The target was the ribonuclease P protein component from Clostridia: MVMKKTKMLKKNYEFKKVLTKGKCFSGKYIMAFIQKNNSKRLNFLGLAISTKVCKAVGRNRLKRLIRESYLLEESKIPEGYSIVFLWNKREKPENAYFKNIYDDVKKIFSKAELYSEKG

The starting antibody Fv, its heavy chain (HC) and light chain (LC) each numbered sequentially, was: VH: QVQLVQSGAEVKKPGSSVKVSCKASGGSSSFGFSHWVRQAPGQGLEYLGYIFMDIDLKNYNEKFKGRVTITADKSTSTAYMELSSLRSEDTAVYYCAREENSYSGIDKFYWGQGTMVTVSS VL: DVVMTQSPLSLPVTLGQPASISCRSSQSDEDYFPDEGLYWFQQRPGQSPRRLIYKISIRDSGVPDRFSGSGSGTDFTLKISRVEAEDVGVYYCMQDHDEPDTFGQGTKLEIK

A model of the two together, with the target as the first chain:
């Protein structure tokens, strides 16, 4: 499974910039902050799950579900966006199922108008 | 209107620790970044670090690494800064500040009243 | 760390006259997240700081329009078109483009 036009955010200041300057869109289980950046060729993806949600193994599982859901939609959205996904703390980690998370990613991208280049 | 109220002044001995609290009140929007800044008497502002209260996203100024711990309790809308192994040069007013997200509808930066920490023998 | 250098450090001004404060960054950081992370804060005597300007040039709410910010690259300026008595205090620039956030030394504005 290979990301074609997306790099992962790694440094705290990269997350801080998106969380400060991006617009927030919510699904039921996850939310995302989305900021248009100056890149013409790349998107940037951050996955930030609070340690208060669950332990490290559980957080890695949640991150995988989100990353896999993003990969299915990567080719359908434009370049030049930085995206940080967060877990909605009102939801339990055991409700994290691929179908739930994938539906949320699509809902979030629709709300952010990332699909709407064709109108 | 959001107000940030900090804990009261403290006098500490060298080698001890101090924990300053910063509670947001008077509004529904207390999310965002909680920042900590200090100001030694007659001197400028010095950045200590931040925490994003919703997740475990934080960073500390490297100058203070190992001595500064920043935490938050979202249920009480309170952030905390703890400085350990205190020295006389840590004598300063310690400020908390909140930075709201640009799209939150509350595009503001709020400061607490400051907490004087005096380190003396 | 990014060093922010302010000039002048002391600025006596006659009431009603313009004032200008310079801030220079030790780095022109061109990372792929250009977010214009340059701020100006005002600290009046005996008070906590207050943000005046964010994103180089955008005034915070409630900040009078006599305050303006400008600049690019490594060189930034805060201008006050007509200084009033209430403007007395210390002005700090700050960058949040690279960690840690850092402040300039401060510029003390006084009425002469």
């Amino acid at each position: 499974m290979v990301m074609k036009k997306t790099k992962m955010l790694k440094k705290n200041y990269e997350f801080k910039k998106v969380l400060t300057k991006g617009k927030c869109f919510s699904g039921k289980y996850i939310m995302a902050f989305i900021q248009k950046n100056n890149s013409k060729r790349l998107n940037f993806l951050g996955l930030a799950i609070s340690t208060k949600v669950c332990k490290a193994v559980g957080r890695n599982r949640l991150k995988r579900l989100i990353r896999e859901s993003y990969l299915l939609e990567e080719s359908k959205i434009p370049e030049g966006y930085s995206i940080v996904f967060l877990w909605n703390k009102r939801e339990k980690p055991e409700n994290a199922y691929f179908k739930n998370i994938y539906d949320d990613v699509k809902k979030i991208f629709s709300k952010a108008e990332l699909y709407s280049e064709k109108g | 209107q959001v107000q940030l109220v900090q804990s009261g002044a403290e006098v500490k001995k060298p080698g001890s620790s101090v924990k300053v609290s910063c509670k947001a009140s008077g509004g529904s929007s207390s999310f965002g970044f909680s920042h900590w800044v200090r100001q030694a008497p007659g001197q400028g502002l010095e950045y200590l670090g931040y925490i994003f209260m919703d997740i475990d996203l934080k960073n500390y100024n490297e100058k203070f690494k190992g001595r500064v711990t920043i935490t938050a309790d979202k249920s009480t809308s309170t952030a905390y800064m703890e400085l350990s192994s205190l020295r006389s040069e840590d004598t300063a007013v310690y400020y908390c500040a909140r930075e709201e997200n640009s799209y939150s509808g509350i595009d503001k930066f709020y400061w607490g009243q400051g907490t004087m920490v005096t380190v003396s023998s | 760390d990014v060093v922010m250098t302010q000039s002048p450090l002391s600025l006596p001004v006659t009431l009603g006259q313009p004032a200008s404060i310079s801030c220079r960054s030790s780095q022109s950081d061109e990372d792929y997240f250009p977010d214009e992370g340059l701020y100006w804060f005002q600290q009046r005597p005996g008070q906590s700081p207050r943000r005046l300007i964010y994103k180089i040039s955008i005034r915070d709410s409630g900040v009078p329009d006599r305050f303006s910010g400008s600049g690019s690259g490594t060189d930034f300026t805060l201008k006050i078109s007509r200084v009033e008595a209430e403007d007395v205090g210390v002005y700090y620039c700050m960058q949040d483009h690279d960690e840690p956030d850092t402040f300039g030394q401060g510029t003390k504005l006084e009425i002469k």

All structures and effects on binding described here were inferred by computation, not observed experimentally.

Step 1 changed HC histidine 35 to phenylalanine and HC tyrosine 103 to aspartate. The histidine had grazed target Lys16, and the tyrosine had rested against target Gly22 and Lys23. The variant ranked lower, so the starting design remained the template, the best design so far. Its binding geometry was too uncertain to show which replacement was responsible.

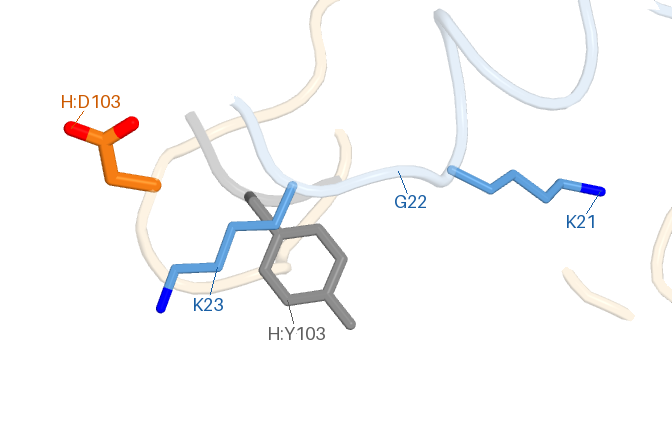
HC tyrosine 103 (gray) to aspartate (orange), overlaid on the earlier pose, with target Lys21, Gly22 and Lys23 (blue). Only one of the repeated predictions is pictured each time, with dashes for its possible hydrogen bonds; the text counts only contacts that most of the models share.

Step 2 changed HC aspartate 54 to tyrosine and HC tyrosine 103 to serine. The former had brushed target Ser50, while the latter lay against target Gly22 and Lys23. The modelled interaction grew stronger, and both were kept. HC Tyr54 contacted target Met31, Leu86 and Lys89 and hydrogen-bonded to the target backbone at Trp87 and Lys89, while HC Ser103 bonded to it at Gly22. A ring with a polar tip plausibly suited the largely nonpolar patch, although neither replacement was tested alone.

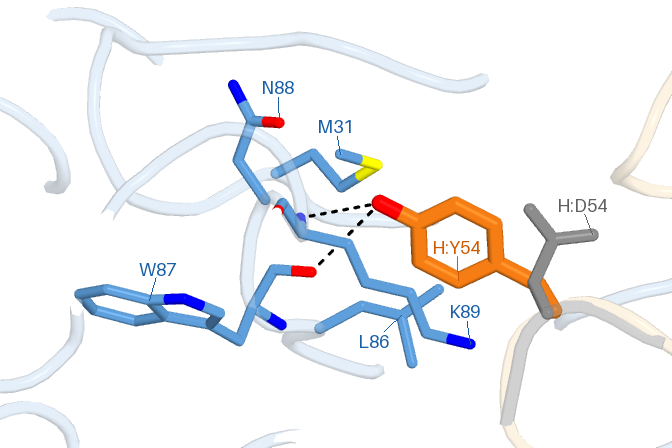
HC aspartate 54 to tyrosine, with target Met31, Leu86, Trp87 and Lys89.

Step 3 changed HC glycine 105 to aspartate, at a position without persistent target contact. This ranked higher and became the template. The aspartate also made no lasting contact, but HC Ser103 gained a hydrogen bond to the target Lys21 backbone. Reduced loop flexibility or attraction to the lysine-rich surface may have helped.

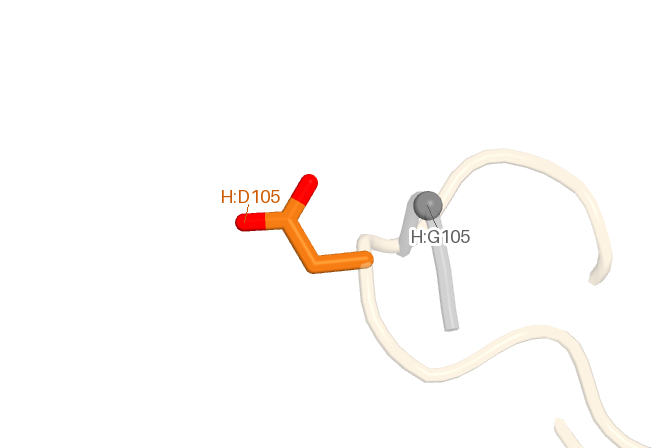
HC glycine 105 to aspartate, with no target residue near enough to draw.

Step 4 combined HC tyrosine 54 to serine, LC proline 34 to serine and LC histidine 97 to phenylalanine. The originals had engaged the target's Leu86 patch, Gln35 to Asn37, and Lys17, respectively. The combination ranked far worse and was dropped. HC Ser54 merely skimmed target Ser50, LC Phe97 lost the backbone bond to target Lys17, and LC Ser34 gained one to target Asn38. Losing the tyrosine's packing and hydrogen bonds probably contributed.

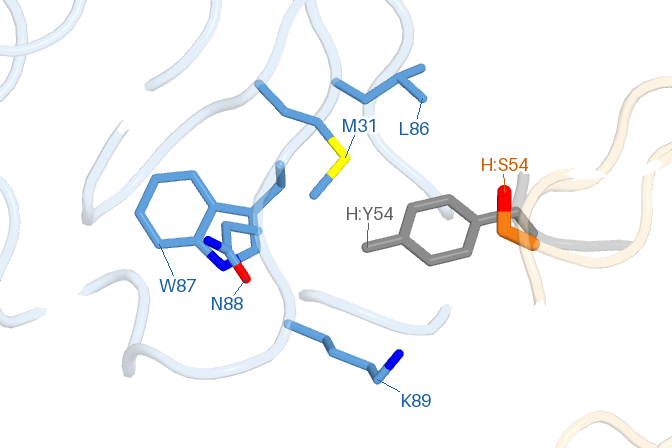
HC tyrosine 54 to serine, with target Met31, Leu86, Trp87 and Lys89.

Step 5 changed HC leucine 57 to arginine, HC asparagine 101 to tyrosine and LC proline 34 to histidine. On the target, the leucine had touched Asn12 and Phe15, the asparagine had hydrogen-bonded to the backbone of Leu19, Thr20 and Gly22, and the proline had met Gln35 to Asn37. Expected to reduce affinity sharply, the set was discarded. No reliable placement emerged, though the larger side chains may have crowded the interface.

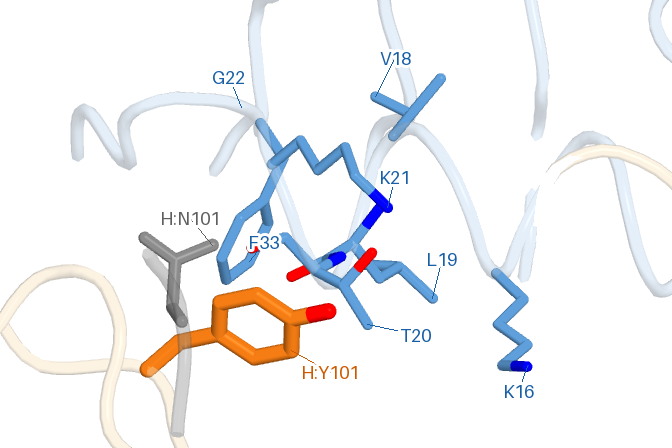
HC asparagine 101 to tyrosine, overlaid on the earlier pose, with target Leu19, Thr20 and Gly22.

Step 6 paired HC tyrosine 54 to leucine with LC tyrosine 32 to glycine. The HC tyrosine had covered target Leu86 and Lys89; the LC tyrosine had contacted target Asn38, Ser39, Leu42 and Phe44. The modelled interaction became much weaker, and the template stood. The leucine made only glancing contacts, without tyrosine's hydrogen bonds, and the glycine held none, so either loss could have mattered.

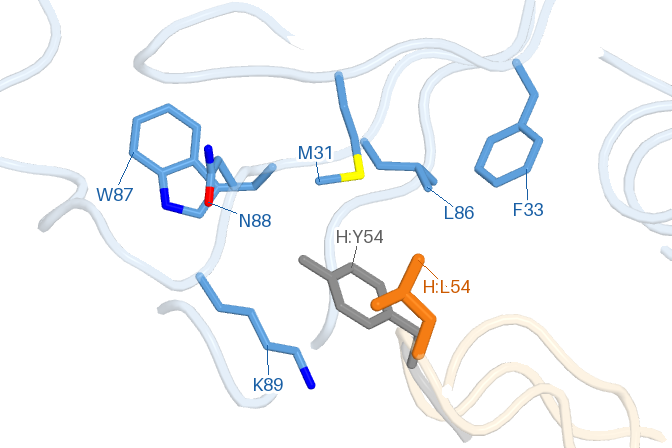
HC tyrosine 54 to leucine, with target Met31, Phe33, Leu86 and Lys89.

Step 7 changed HC phenylalanine 31 to isoleucine and LC aspartate 96 to leucine. The ring had lain against target Met31 and Phe33, and the aspartate had formed a salt bridge with target Lys21. The pair ranked far lower and was rejected. The isoleucine retained only target Phe33, and the leucine could not form the bridge, losses that apparently outweighed gains elsewhere.

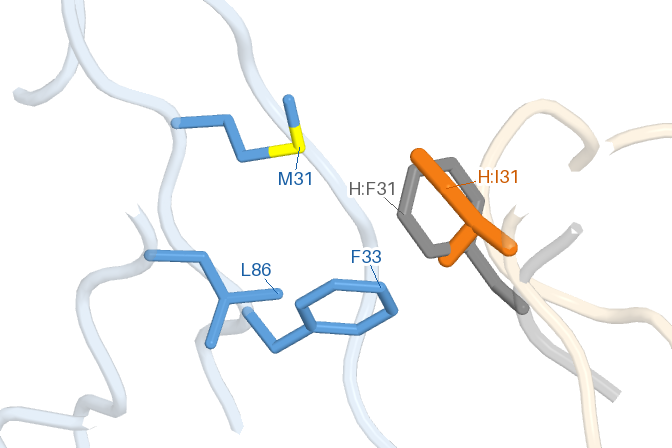
HC phenylalanine 31 to isoleucine, with target Met31, Phe33 and Leu86.

Step 8 changed LC proline 34 to serine, where the proline had touched target Gln35, Lys36 and Asn37. The ranking was essentially unchanged, and the template was retained. The serine only brushed target Asn38, suggesting that the proline's packing had contributed little.

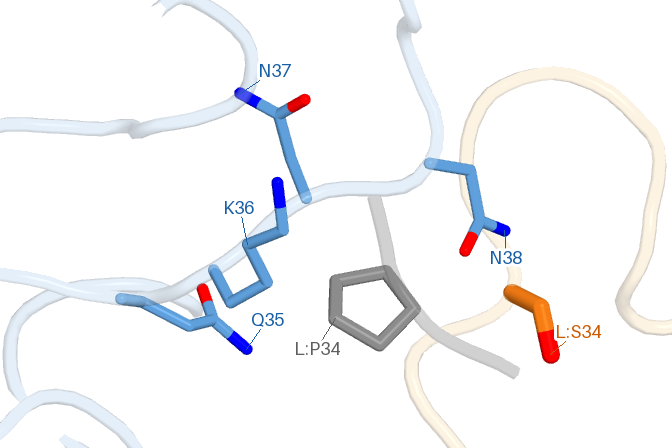
LC proline 34 to serine, with target Gln35, Lys36, Asn37 and Asn38.

Step 9 combined LC phenylalanine 33 to leucine and LC aspartate 35 to proline. The phenylalanine had contacted target Glu14, Lys17 and Asn38; the aspartate had no stable partner. The pair was expected to enhance affinity and was carried forward. Both new residues met the target only lightly, and LC Tyr32 lost target Phe44, so contacts did not explain the gain.

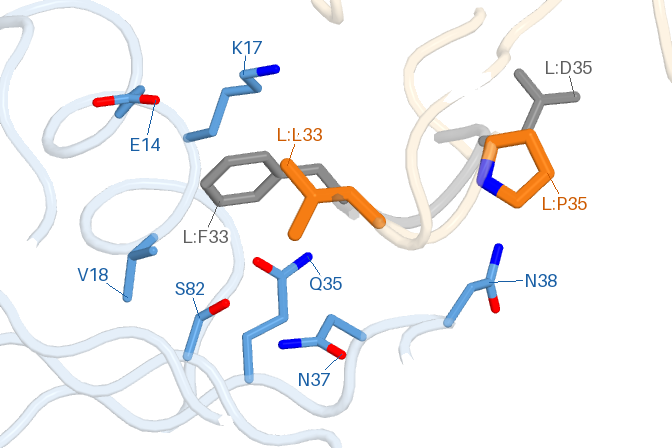
LC phenylalanine 33 to leucine and aspartate 35 to proline, with target Glu14, Lys17 and Asn38.

Step 10 applied HC tyrosine 54 to leucine and LC tyrosine 32 to glycine to the updated template. Here the HC tyrosine had engaged target Leu86, Trp87 and Lys89, and the LC tyrosine only target Asn38. The variant ranked far worse and was set aside. Leucine again fitted loosely and glycine held no contact, consistent with HC position 54 needing more than hydrophobicity, although the effects were not separated.

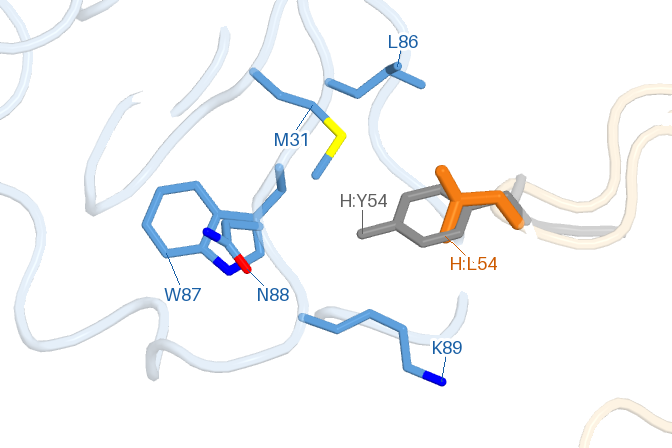
HC tyrosine 54 to leucine, with target Met31, Leu86, Trp87 and Lys89.

Step 11 made three LC replacements: glutamate 30 to proline, tyrosine 32 to leucine and histidine 97 to phenylalanine. The glutamate had lacked lasting contact; the other two had backbone bonds to target Asn38 and Lys17, respectively. Predicted affinity stayed about level, leaving the template in place. LC Leu32 traded target Asn38 for Phe44, perhaps an even exchange, and LC Phe97 kept the backbone bond, which evidently did not require histidine.

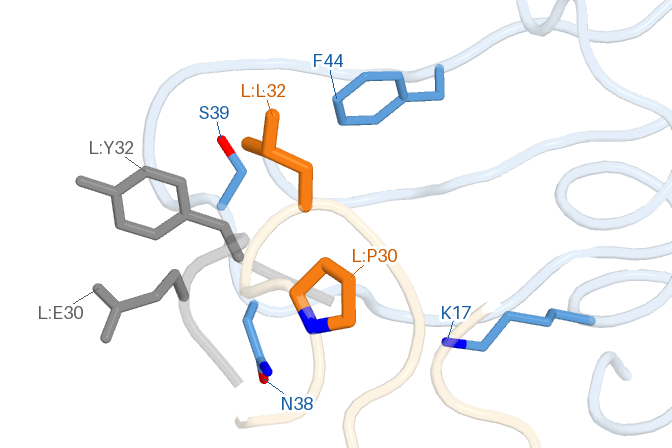
LC tyrosine 32 to leucine and glutamate 30 to proline, with target Lys17, Asn38 and Phe44.

Step 12 changed HC leucine 57 to asparagine and LC glutamate 99 to aspartate. The leucine had leaned on target Asn12 and Phe15, the glutamate on target Tyr13. The modelled interaction weakened greatly, and neither was kept. The variant could not be positioned reliably, but, as in step 5, removing nonpolar contact with target Phe15 was a possible cause.

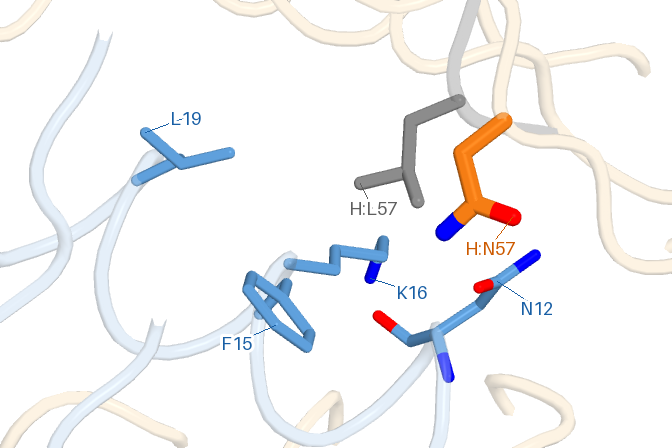
HC leucine 57 to asparagine, overlaid on the earlier pose, with target Asn12, Phe15 and Lys16.

Step 13 paired LC aspartate 96 to tryptophan with LC aspartate 98 to methionine. Both had backbone bonds to target Tyr13, and LC Asp96 also had its salt bridge to target Lys21. This ranked lower and was not adopted. The tryptophan spread over target Lys16, Lys17, Thr20 and Lys21, and the methionine met target Tyr13. Added packing seemingly could not replace charge pairing and hydrogen bonds on this basic helix.

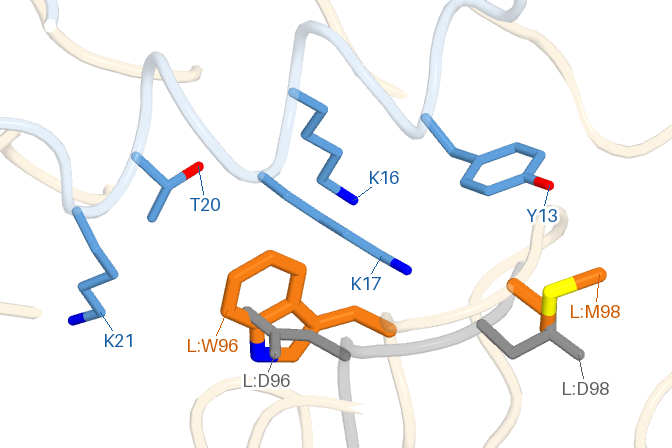
LC aspartate 96 to tryptophan and aspartate 98 to methionine, with target Tyr13, Lys17 and Lys21.

Step 14 changed HC tyrosine 50 to arginine and LC proline 35 to leucine. The tyrosine had rested on target Lys16, and the proline had grazed target Asn38. A large reduction in affinity was expected, so the template stayed. The leucine held no contact, while the arginine hydrogen-bonded to target Asn12 but placed positive charge beside target Lys16. That repulsion may have contributed, along with contacts lost by HC Tyr54, Ile55 and Leu57.

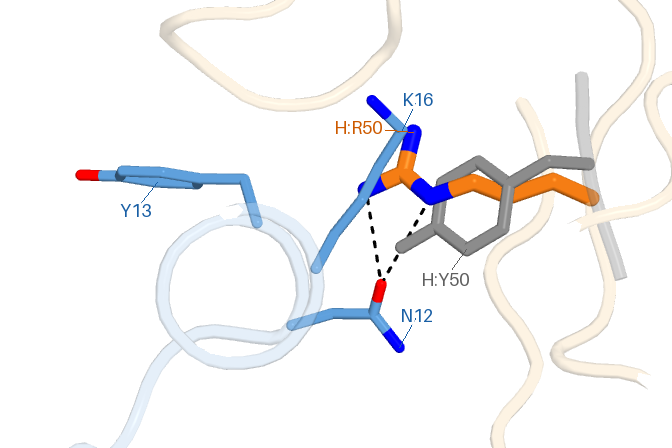
HC tyrosine 50 to arginine, with target Asn12, Tyr13 and Lys16.

Step 15 combined HC aspartate 107 to histidine, LC tyrosine 32 to proline and LC proline 34 to serine. The aspartate had no stable partner, the tyrosine had engaged target Asn38, and the proline had skimmed target Gln35, Lys36 and Asn38. The set ranked better and became the template. HC His107 hydrogen-bonded to the target backbone at Thr20, as did the LC Pro32 backbone at Asn38 and Ser39, and LC Ser34 bonded to target Lys21 and Gln35. Since serine had been neutral in step 8, its new bonds probably depended on the altered surroundings.

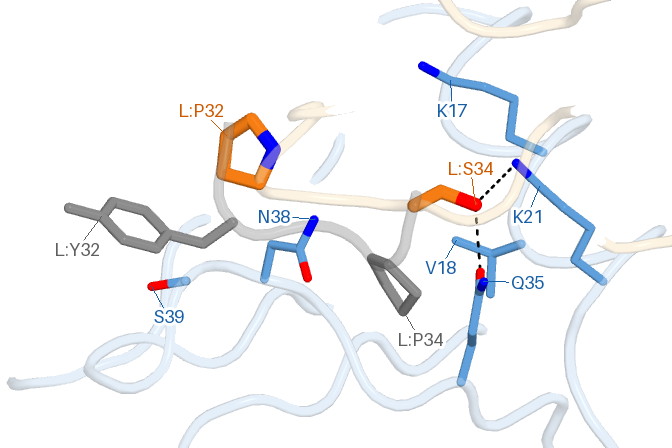
LC proline 34 to serine and tyrosine 32 to proline, the earlier binder overlaid on the new pose, with target Lys21, Gln35, Asn38 and Ser39.

The step 15 design was the best overall, ranking far above the start with a confidently predicted interface. It carried HC Tyr54, Ser103, Asp105 and His107, and LC Pro32, Leu33, Ser34 and Pro35: VH: QVQLVQSGAEVKKPGSSVKVSCKASGGSSSFGFSHWVRQAPGQGLEYLGYIFMYIDLKNYNEKFKGRVTITADKSTSTAYMELSSLRSEDTAVYYCAREENSSSDIHKFYWGQGTMVTVSS VL: DVVMTQSPLSLPVTLGQPASISCRSSQSDEDPLSPEGLYWFQQRPGQSPRRLIYKISIRDSGVPDRFSGSGSGTDFTLKISRVEAEDVGVYYCMQDHDEPDTFGQGTKLEIK

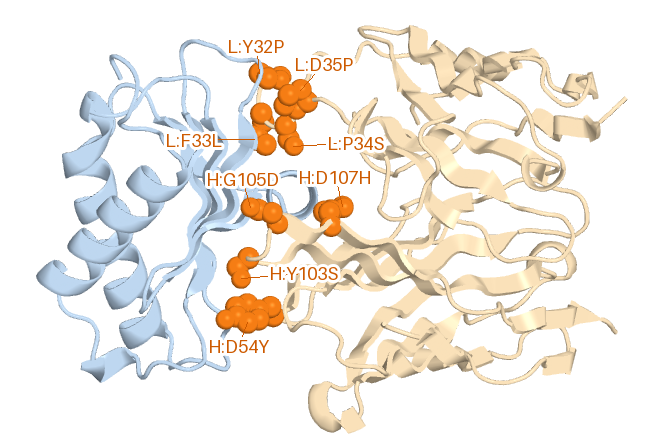
The final complex, with the target pale blue, the binder pale orange and side chains differing from the start as orange spheres.

Overall, the predictions favored aromatic HC Phe31 and Tyr54 on the target patch of Met31, Phe33 and Leu86, with the tyrosine also supplying hydrogen bonds. Along the target helix, they favored nonpolar HC Leu57 at Phe15, aromatic HC Tyr50 at Lys16, compact polar HC Asn101 at the exposed backbone, and acidic LC Asp31, Asp96 and Asp101 opposite the lysines. LC positions 32 to 35 were more tolerant, with a proline-rich loop making backbone bonds in the best design. The changes to avoid, inferred from combined replacements, were removing the rings at HC 31 or 54, making HC 57 polar, enlarging HC 101, placing arginine at HC 50, and exchanging LC Asp96 for a hydrophobic residue.